Biochemist: How does an antibody grip a site made mostly of loops, crowded with lysines and arginines, with a few acids and little hydrophobic surface? That is the problem posed by this Sphingomonas toxin of the type II toxin-antitoxin RelE/ParE family.

The target sequence is: MHTVIETNAYLRAAKLAGVDDDERSAIVDLIAENPEAGDIMPGCGGARKLRVAREGGGKSGGYRVVTYFAGEAFPVFLLTVFPKNVKTNLTKDEQNTFAGACKRLTDGLGGR

The starting antibody Fv is: VH: EVQLVESGGDLVKPGGSLRLSCVASGFKLNSGEMSWVRQIPEKRLEWVATILAIDNKTYYVDAVKGRFTISRDNAKNTLYLQMNSLRAEDTAIYYCTREAADSDVILYWGQGTLVTVSS VL: EIVMTQTHKFMSTSVGDRVNITCKASQDVGDDLAWYQQKPGQAPKLLIYWNDHLETGVPSRFSGSGSGTDFTFTISSLEPEDVAVYYCQQDYDDDTFGGGTKLEIK

Computed backbone of the complex, before any changes:
């Protein structure tokens, strides 16, 4: 089991998306078991996006969780979350925001 | 580079079984969701089944529920579709597919493998 | 299930002309619509996602517009290599595809 850190931005996004406490715990557990889950988002500094099923939802009703995992020596960071049908675009500005966030996390974590 | 290569399509009689395989390269199969999409020759495309990257949850179109099973072998980086109780209407080209990370839209398609169900 | 309807199964148009292919959803799908091109003997190729976003490497003569239930795929100036079948697909719920529009040159 890997350490998972829910960032303040993630917690705010989870509230806006309607992610309840049981769903938050389930997401943490799933990512702790597989910290490298999800595809690398181009231009986002190594952040990944993965689909997590929603209770009672079909194939399309799940959440999209954005994570950052620098390596085995580091925790996995949850950066944001959104339901599929609400978020229509990931703009260049949003990509740059994630890239900047990932760089700050890497710089702040390192014995570098 | 991402590649998806399907195999296992064949001619079978109604009620028969087939197992389709899709070997992936250029990415880890368990990093994103994978799907099978079929195309009835010269006709429409139909989503068939999906397996999620985490937790292994599976989804099926109603027409194949109880007959088809999607699965994967992460060690072989291979996706499977087990097709049982085949019917004439299952005749199609079956594509292995994967979504783009940033859009959640199908970006990667294999070449397809033909399944023909006929007496 | 969300039914996607492409009213015209065939379209015949001259090289250099503008082409509009329509797609109608049986319910509101927001902007969760994709367009695919399929040439004979090939798998479908993604051209446009989220209604109006061009996939990388797709020529700028292709575009998408509309929202909700009514969507249009446009080729601003038809080129010979654009002869193909075009499919819309909603990604709002379980994926469903339109029946396709085969584009031919007059």
């Amino acid at each position: 089991m890997h350490t998972v850190i829910e960032t303040n931005a993630y917690l705010r996004a989870a509230k806006l998306a309607g992610v309840d406490d049981d769903e938050r715990s389930a997401i943490v557990d799933l990512i702790a078991e597989n910290p490298e889950a999800g595809d690398i988002m181009p231009g986002c500094g190594g952040a990944r996006k993965l689909r997590v099923a929603r209770e009672g939802g079909g194939k399309s009703g799940g959440y999209r969780v954005v994570t950052y995992f620098a390596g085995e020596a580091f925790p996995v960071f949850l950066l944001t979350v959104f339901p599929k049908n609400v978020k229509t675009n990931l703009t260049k500005d949003e990509q740059n925001t994630f890239a900047g966030a990932c760089k700050r996390l890497t710089d702040g974590l390192g014995g570098r | 580079e991402v590649q998806l290569v399907e195999s296992g399509g064949d001619l079978v009689k109604p009620g028969g079984s087939l197992r389709l395989s899709c070997v992936a390269s250029g990415f880890k199969l368990n990093s994103g969701e994978m799907s099978w999409v079929r195309q009835i020759p010269e006709k429409r495309l139909e989503w068939v089944a999906t397996i999620l990257a985490i937790d292994n949850k599976t989804y099926y179109v109603d027409a194949v529920k109880g007959r088809f099973t999607i699965s994967r072998d992460n060690a072989k980086n291979t996706l499977y579709l087990q097709m049982n109780s085949l019917r004439a209407e299952d005749t199609a080209i079956y594509y292995c597919t994967r979504e783009a990370a940033d859009s959640d839209v199908i970006l990667y398609w294999g070449q397809g493998t033909l399944v023909t169900v006929s007496s | 299930e969300i039914v996607m309807t492409q009213t015209h199964k065939f379209m015949s148009t001259s090289v250099g002309d503008r082409v509009n292919i329509t797609c109608k959803a049986s319910q509101d799908v927001g902007d969760d619509l994709a367009w695919y091109q399929q040439k004979p003997g090939q798998a479908p190729k993604l051209l446009i996602y989220w209604n109006d976003h061009l996939e990388t490497g797709v020529p700028s003569r292709f575009s998408g517009s509309g929202s909700g239930t009514d969507f249009t795929f446009t080729i601003s100036s038809l080129e010979p290599e654009d002869v193909a079948v075009y499919y819309c697909q909603q990604d709002y719920d379980d994926d469903t595809f339109g029946g396709g529009t085969k584009l031919e040159i007059k």

Structural biologist: All structures and outcomes here are computed predictions, not measurements. Antibody residues carry HC or LC for heavy or light chain, and unprefixed residues are the toxin's. Numbering is sequential along each chain.

At the start, HC Glu33 pairs with Arg51, HC Asp104 with Lys49 and Arg64, LC Asp91 with Lys84, and LC Asp95 with Lys59. HC Leu52, HC Ile54 and HC Tyr59 supply packing from CDR-H2.

Biochemist: What do HC S31N, HC G32H and LC H53Q do in the first round?

Structural biologist: The modelled interaction gets stronger, and this becomes the working design. In CDR-H1, HC Asn31 keeps the backbone hydrogen bond to Gly38, trades a bond to Asp39 for one to Asn34, and rests against Glu36 and Ala37. HC His32 takes over bonding to Asp39, which glycine only grazes. LC Gln53 loses a bond to Asn89, so the fuller CDR-H1 contact is the likelier explanation.

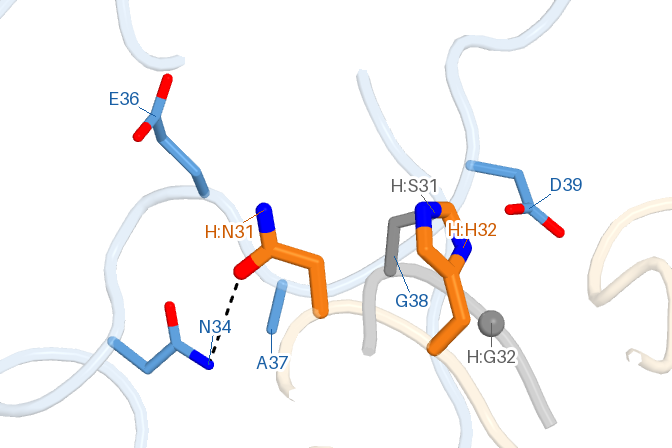
HC S31N and HC G32H near Asn34, Gly38 and Asp39, with old side chains gray, new ones orange and target residues blue. In every panel, a dashed line is a polar contact in that particular model; only those that persist from model to model count as bonds in the text.

Biochemist: What about HC L52D, HC D104S and LC D94R?

Structural biologist: They are predicted to weaken binding greatly, and the antibody can no longer be placed reliably. In the working design, HC Leu52 lies against Ala53 and HC Asp104 pairs with Arg51 and Arg64. Removing both while adding an arginine near Lys59 may be too much, but there are no trustworthy new contacts to check.

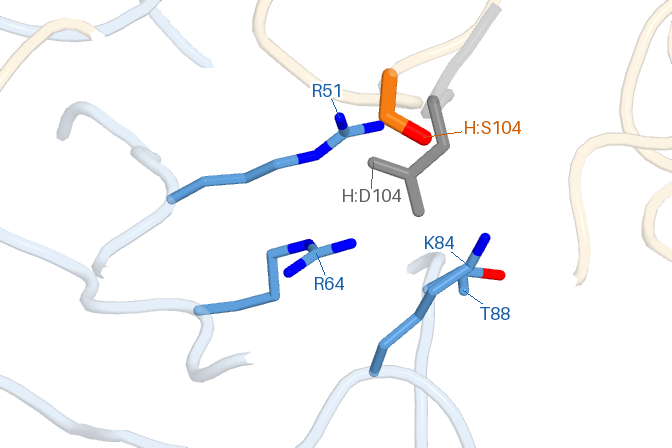
HC D104S laid onto the earlier design's pose, near Arg51, Arg64 and Lys84.

Biochemist: And HC D104I with LC Y49W, LC D91E and LC D93W?

Structural biologist: The modelled interaction gets weaker. HC Ile104 in CDR-H3 loses both arginine salt bridges, and LC Glu91 leaves Lys84 for a backbone bond to Ser60, although LC Asp32 picks up that lysine. LC Trp93 meets Gly58, while LC Trp49 only brushes Asn89. The added bulk seems not to repay the combined polar losses.

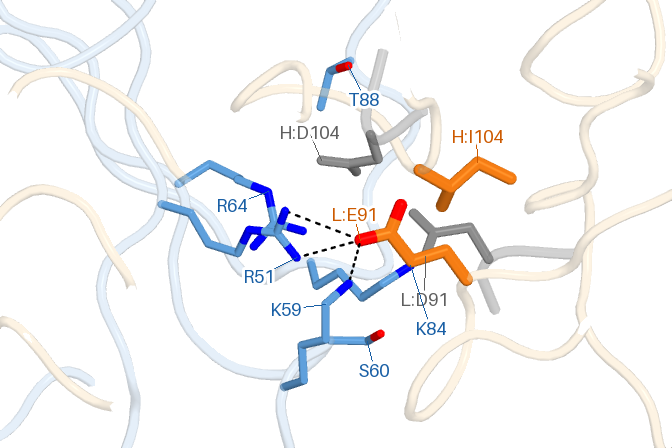
LC D91E and HC D104I among Arg51, Ser60, Arg64 and Lys84.

Biochemist: How do HC N30Y and HC Y59D fare?

Structural biologist: Predicted binding weakens sharply. HC Tyr30 touches Asn34 but loses the backbone hydrogen bond to it. HC Asp59 hardly reaches Lys59, whereas tyrosine covers both Gly58 and Lys59. An opposite charge may be poor compensation for a ring lying along that loop.

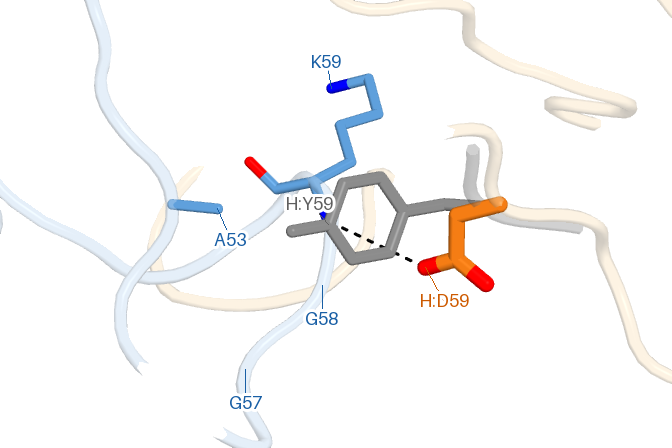
HC Y59D beside Gly57, Gly58 and Lys59.

Biochemist: What happens with HC Y59R, LC Y92N and LC D95N?

Structural biologist: They are predicted to weaken binding. HC Arg59 bonds to the Gly57 backbone and still meets Gly58, but leaves Lys59, as do HC Trp47 and HC Thr50. LC Asn95 reduces a salt bridge with Lys59 to a hydrogen bond, and LC Asn92 stays marginal. The pocket around that lysine appears to loosen.

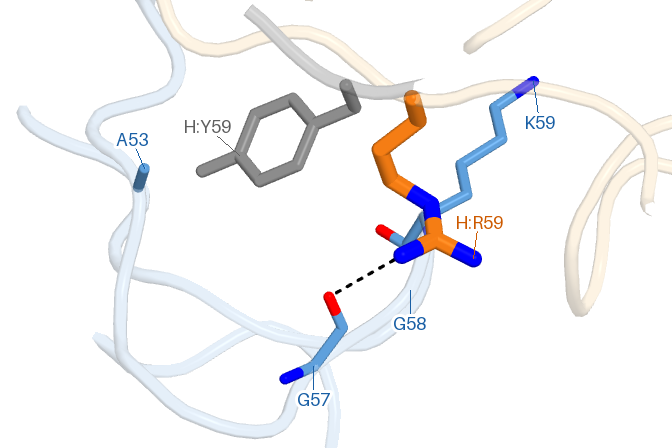
HC Y59R with Gly57, Gly58 and Lys59.

Biochemist: Where do HC N30R and HC I54V lead?

Structural biologist: To a stronger modelled interaction, so both join the working design. HC Arg30 keeps the backbone bond to Asn34. The smaller HC Val54 stays on the hydrophobic pair Leu30 and Leu50 and lets go of Ile31. These contacts don't explain the gain.

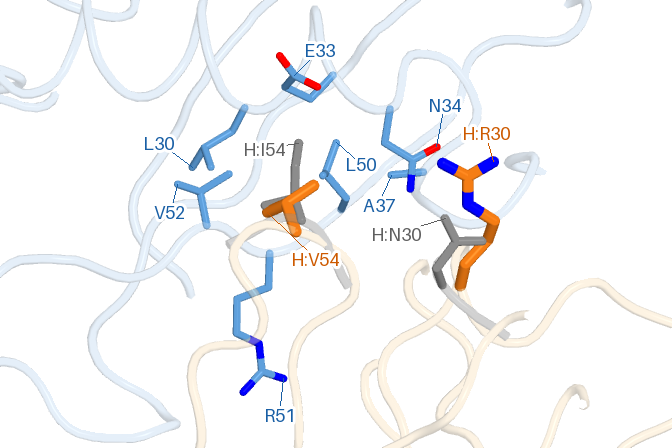
HC I54V and HC N30R near Leu30, Asn34 and Leu50.

Biochemist: What comes of HC Y59Q, LC D32P and LC D95Y?

Structural biologist: The modelled interaction gets much weaker. HC Gln59 bonds to the Gly58 backbone and still touches Lys59. LC Tyr95 replaces the Lys59 salt bridge with packing, LC Pro32 loses faint contacts, and CDR-L3 drops its backbone bonds to Ser60. Disturbing this toxin loop from both chains may be the cost.

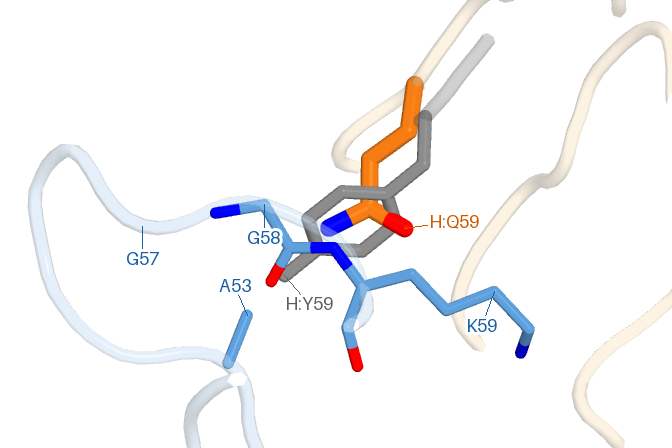
HC Y59Q next to Gly58 and Lys59.

Biochemist: And the round with HC L29V and LC D93K?

Structural biologist: Predicted binding is about unchanged, and neither substitution is kept. HC position 29 makes no lasting toxin contact either way. LC Lys93 loses a backbone bond to Ser60, while HC Asp102 gains a salt bridge to Lys49, perhaps an even trade.

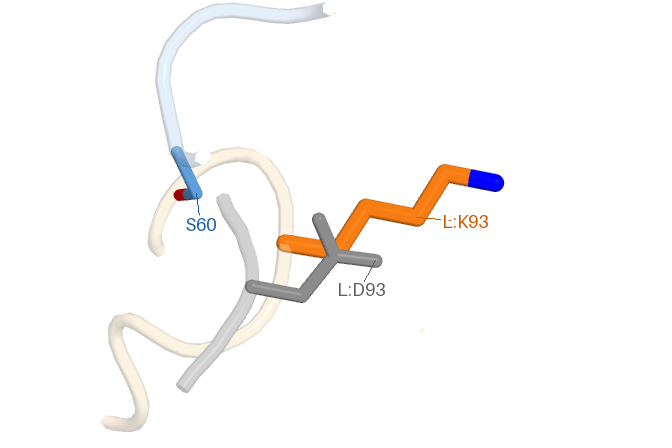
LC D93K beside Ser60.

Biochemist: What do HC L52F, HC A100E and HC D104E give?

Structural biologist: They are predicted to strengthen binding and are carried forward. HC Phe52 extends leucine's contact with Arg51 and Ala53 to Val52 and Lys59. The longer HC Glu104 keeps Arg64 and exchanges Lys84 for packing and a salt bridge with Arg51. HC Glu100 sits against the like-charged Asp39, so it may be a passenger, but the three aren't separated.

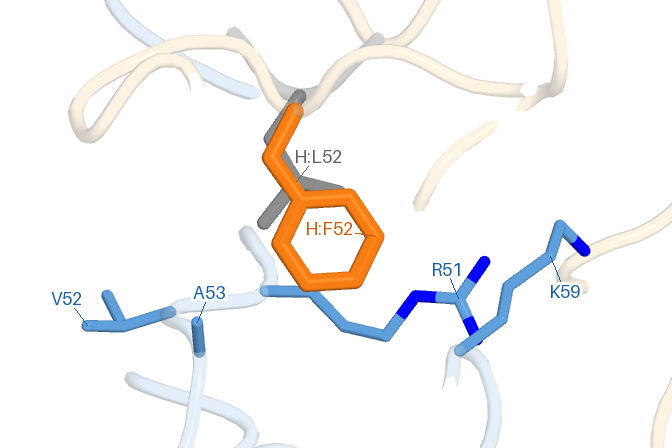
HC L52F with Arg51, Val52, Ala53 and Lys59.

Biochemist: How about HC Y59S, HC R98K, HC E99S and LC D91E?

Structural biologist: Binding is expected to weaken. HC Ser59 scarcely reaches Gly58 and Lys59, and HC Ser99 gives up salt bridges to Arg51 and Lys59. HC Lys98 preserves the pairing with Asp39 and LC Glu91 gains one with Lys84, but that apparently cannot offset the thinner cover around Lys59.

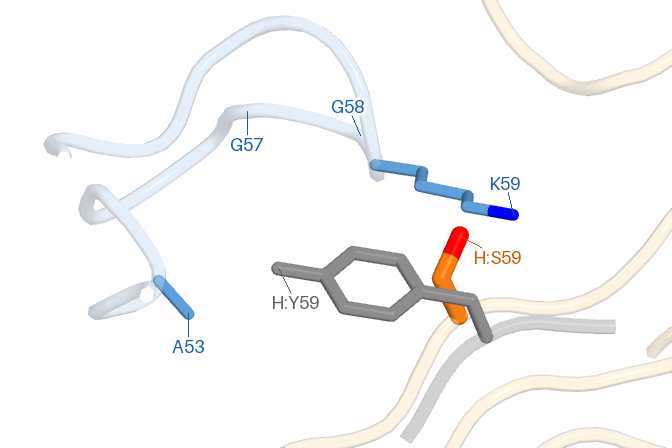
HC Y59S near Ala53, Gly58 and Lys59.

Biochemist: What follows from HC H32K, HC D55E, LC D32E and LC D91N?

Structural biologist: The modelled interaction holds about level, so the working design stands. HC Lys32 forms a salt bridge with Asp39, LC Glu32 forms one with Lys84, and LC Asn91 adds a backbone bond there. HC Glu55 stays on Leu30 but loses its bond to the Ala53 backbone. New ion pairs may earn little because charged groups must shed water to form them.

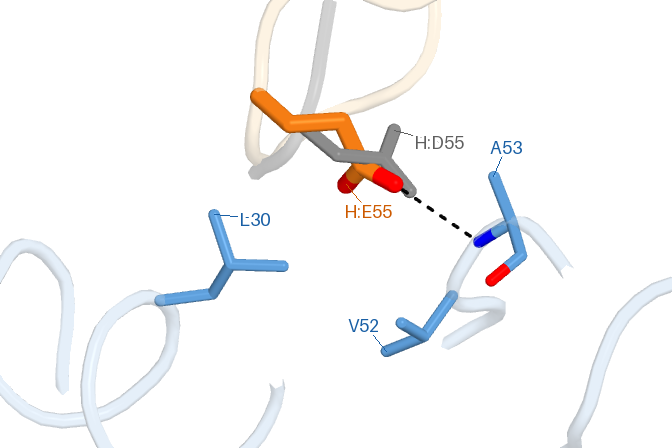
HC D55E beside Leu30, Val52 and Ala53.

Biochemist: And HC F52D, HC D55S and HC A101K?

Structural biologist: Predicted binding is far weaker, with no dependable arrangement of the complex. Judging from the old contacts alone, aspartate removes the ring spanning Arg51 and Lys59, and serine shortens the reach to Leu30 and Ala53. Lysine may also be too large where alanine fits against Asp39.

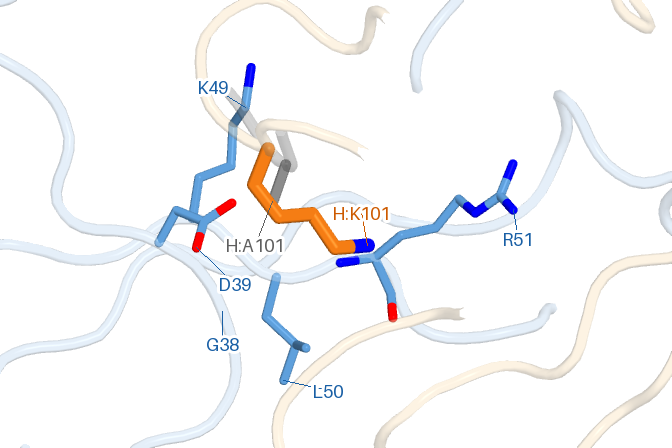
HC A101K near Asp39, Lys49 and Arg51.

Biochemist: What is the effect of HC E33A, HC D55S and HC R98S?

Structural biologist: The modelled interaction gets far weaker. HC Ala33 abandons Arg51, HC Ser98 abandons Asp39, and HC Ser55 loses the Ala53 bond and only skims Leu30. Each shorter side chain withdraws from a partner, and new salt bridges to Lys49 and Lys87 elsewhere seem not to compensate.

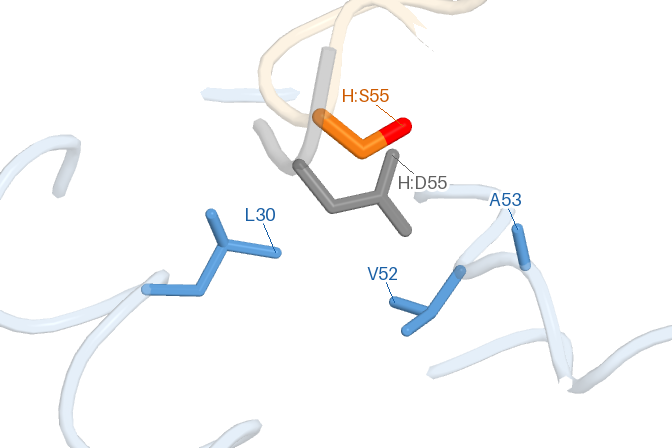
HC D55S with Leu30, Val52 and Ala53.

Biochemist: How does the design respond to HC N31I, HC Y59P and HC D102I?

Structural biologist: With a large drop in predicted binding. HC Ile31 cannot make asparagine's bond to Asn34, and HC Pro59 keeps Lys59 but loses Gly58. HC Ile102 trades the Lys49 salt bridge for packing against Asp39, Met41 and Lys49, while HC Phe52 slips off Arg51 and Val52. Nonpolar contact here may not replace the polar bonds it displaces.

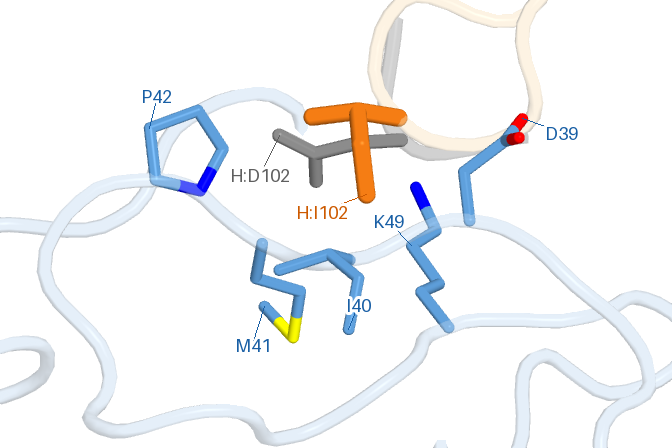
HC D102I among Asp39, Met41 and Lys49.

Biochemist: What about HC N31R, HC E33F and HC F52I?

Structural biologist: They are predicted to weaken binding severely. HC Arg31 pairs with Glu36 but approaches the like-charged Arg48 and loses the bonds to Asn34 and Gly38. HC Phe33 touches Arg51 without balancing its charge, and branched HC Ile52 retains only a glancing contact with Ala53. Any of these could contribute.

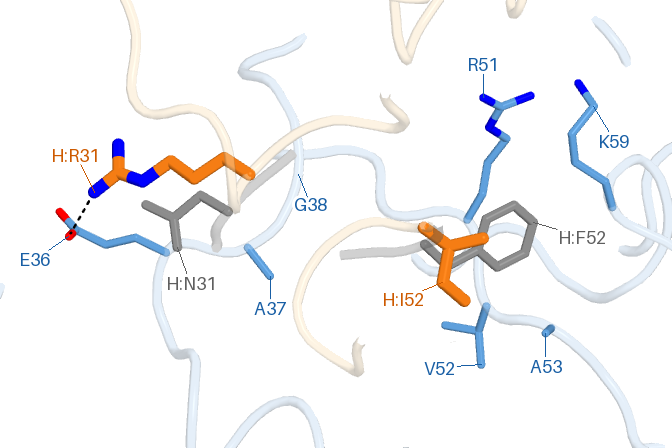
HC N31R and HC F52I near Glu36, Gly38, Arg51 and Ala53.

Biochemist: And HC E33D, HC E100L and HC E104P?

Structural biologist: Predicted binding stays much the same, and the set is not adopted. HC Asp33 keeps the Arg51 salt bridge. HC Pro104 loses the bridges to Arg51 and Arg64, while HC Leu100 touches Asp39 without charge repulsion. Loss and relief may cancel.

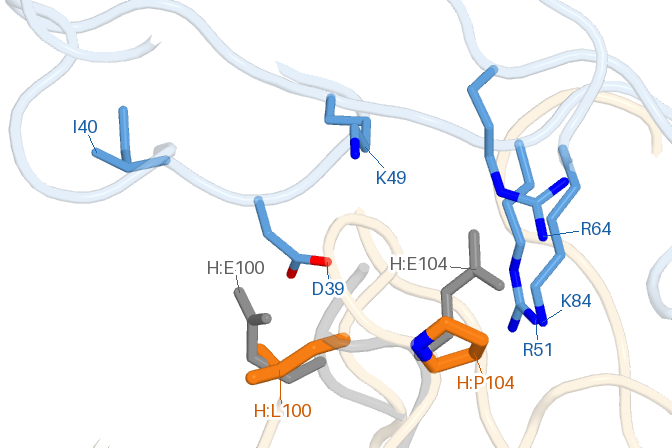
HC E104P and HC E100L with Asp39, Arg51 and Arg64.

Biochemist: What does HC E33D do alongside LC D91S, LC D93K and LC D95T?

Structural biologist: The modelled interaction gets stronger, and all four enter the working design. HC Asp33 holds Arg51, LC Ser91 gains a backbone bond to Lys84, LC Thr95 hydrogen-bonds to Lys59 in place of a salt bridge, and LC Lys93 remains peripheral. CDR-H3 gains contacts with Leu50, Arg51 and Lys59, though HC Arg98 loses its pairing with Asp39. Thinning the crowded acids of CDR-L3 may help the loops settle, but no single substitution can take the credit.

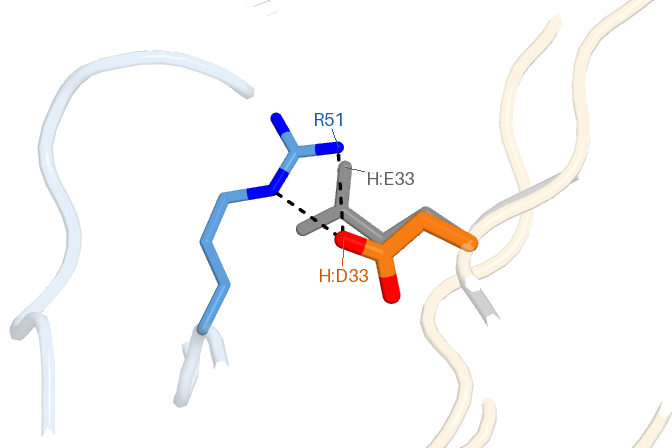
HC E33D beside Arg51.

Biochemist: Which design comes out best overall?

Structural biologist: That one, with a confidently modelled interface and far stronger predicted binding than the start. It carries HC N30R, S31N, G32H, E33D, L52F, I54V, A100E and D104E, plus LC H53Q, D91S, D93K and D95T.

Its sequence is: VH: EVQLVESGGDLVKPGGSLRLSCVASGFKLRNHDMSWVRQIPEKRLEWVATIFAVDNKTYYVDAVKGRFTISRDNAKNTLYLQMNSLRAEDTAIYYCTREEADSEVILYWGQGTLVTVSS VL: EIVMTQTHKFMSTSVGDRVNITCKASQDVGDDLAWYQQKPGQAPKLLIYWNDQLETGVPSRFSGSGSGTDFTFTISSLEPEDVAVYYCQQSYKDTTFGGGTKLEIK

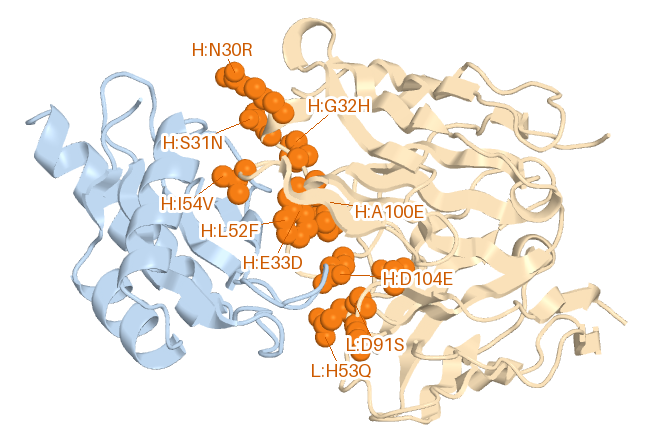
The final complex, with the target pale blue, the binder pale orange and side chains that differ from the start as orange spheres.

Biochemist: So what does this target want from a binder?

Structural biologist: The substitutions always come in groups, so each preference is an inference. The predictions favor enclosing Arg51 and Lys59 with acids and aromatic rings: aspartate or glutamate at HC 33, glutamate at HC 99, phenylalanine at HC 52 and tyrosine at HC 59, backed by HC Trp47. HC Glu104 reaches Arg51, Lys59, Arg64 and Lys84 in the final model, although one combination tolerates proline there.

Around that core, they favor HC Asn31 and HC His32 along the loop from Asn34 to Asp39, HC Val54 and HC Asp55 by Leu30, a small HC Ala101, and HC Asp102 facing Lys49. Small neutral polar side chains serve at LC 91 and LC 95, so a basic target need not be met with acid everywhere.

The predictions disfavor aspartate at HC 52, removing the acid at HC 33, and shortening HC Asp55 to serine. They also argue against replacing HC Tyr59, since every round that does so weakens the modelled interaction.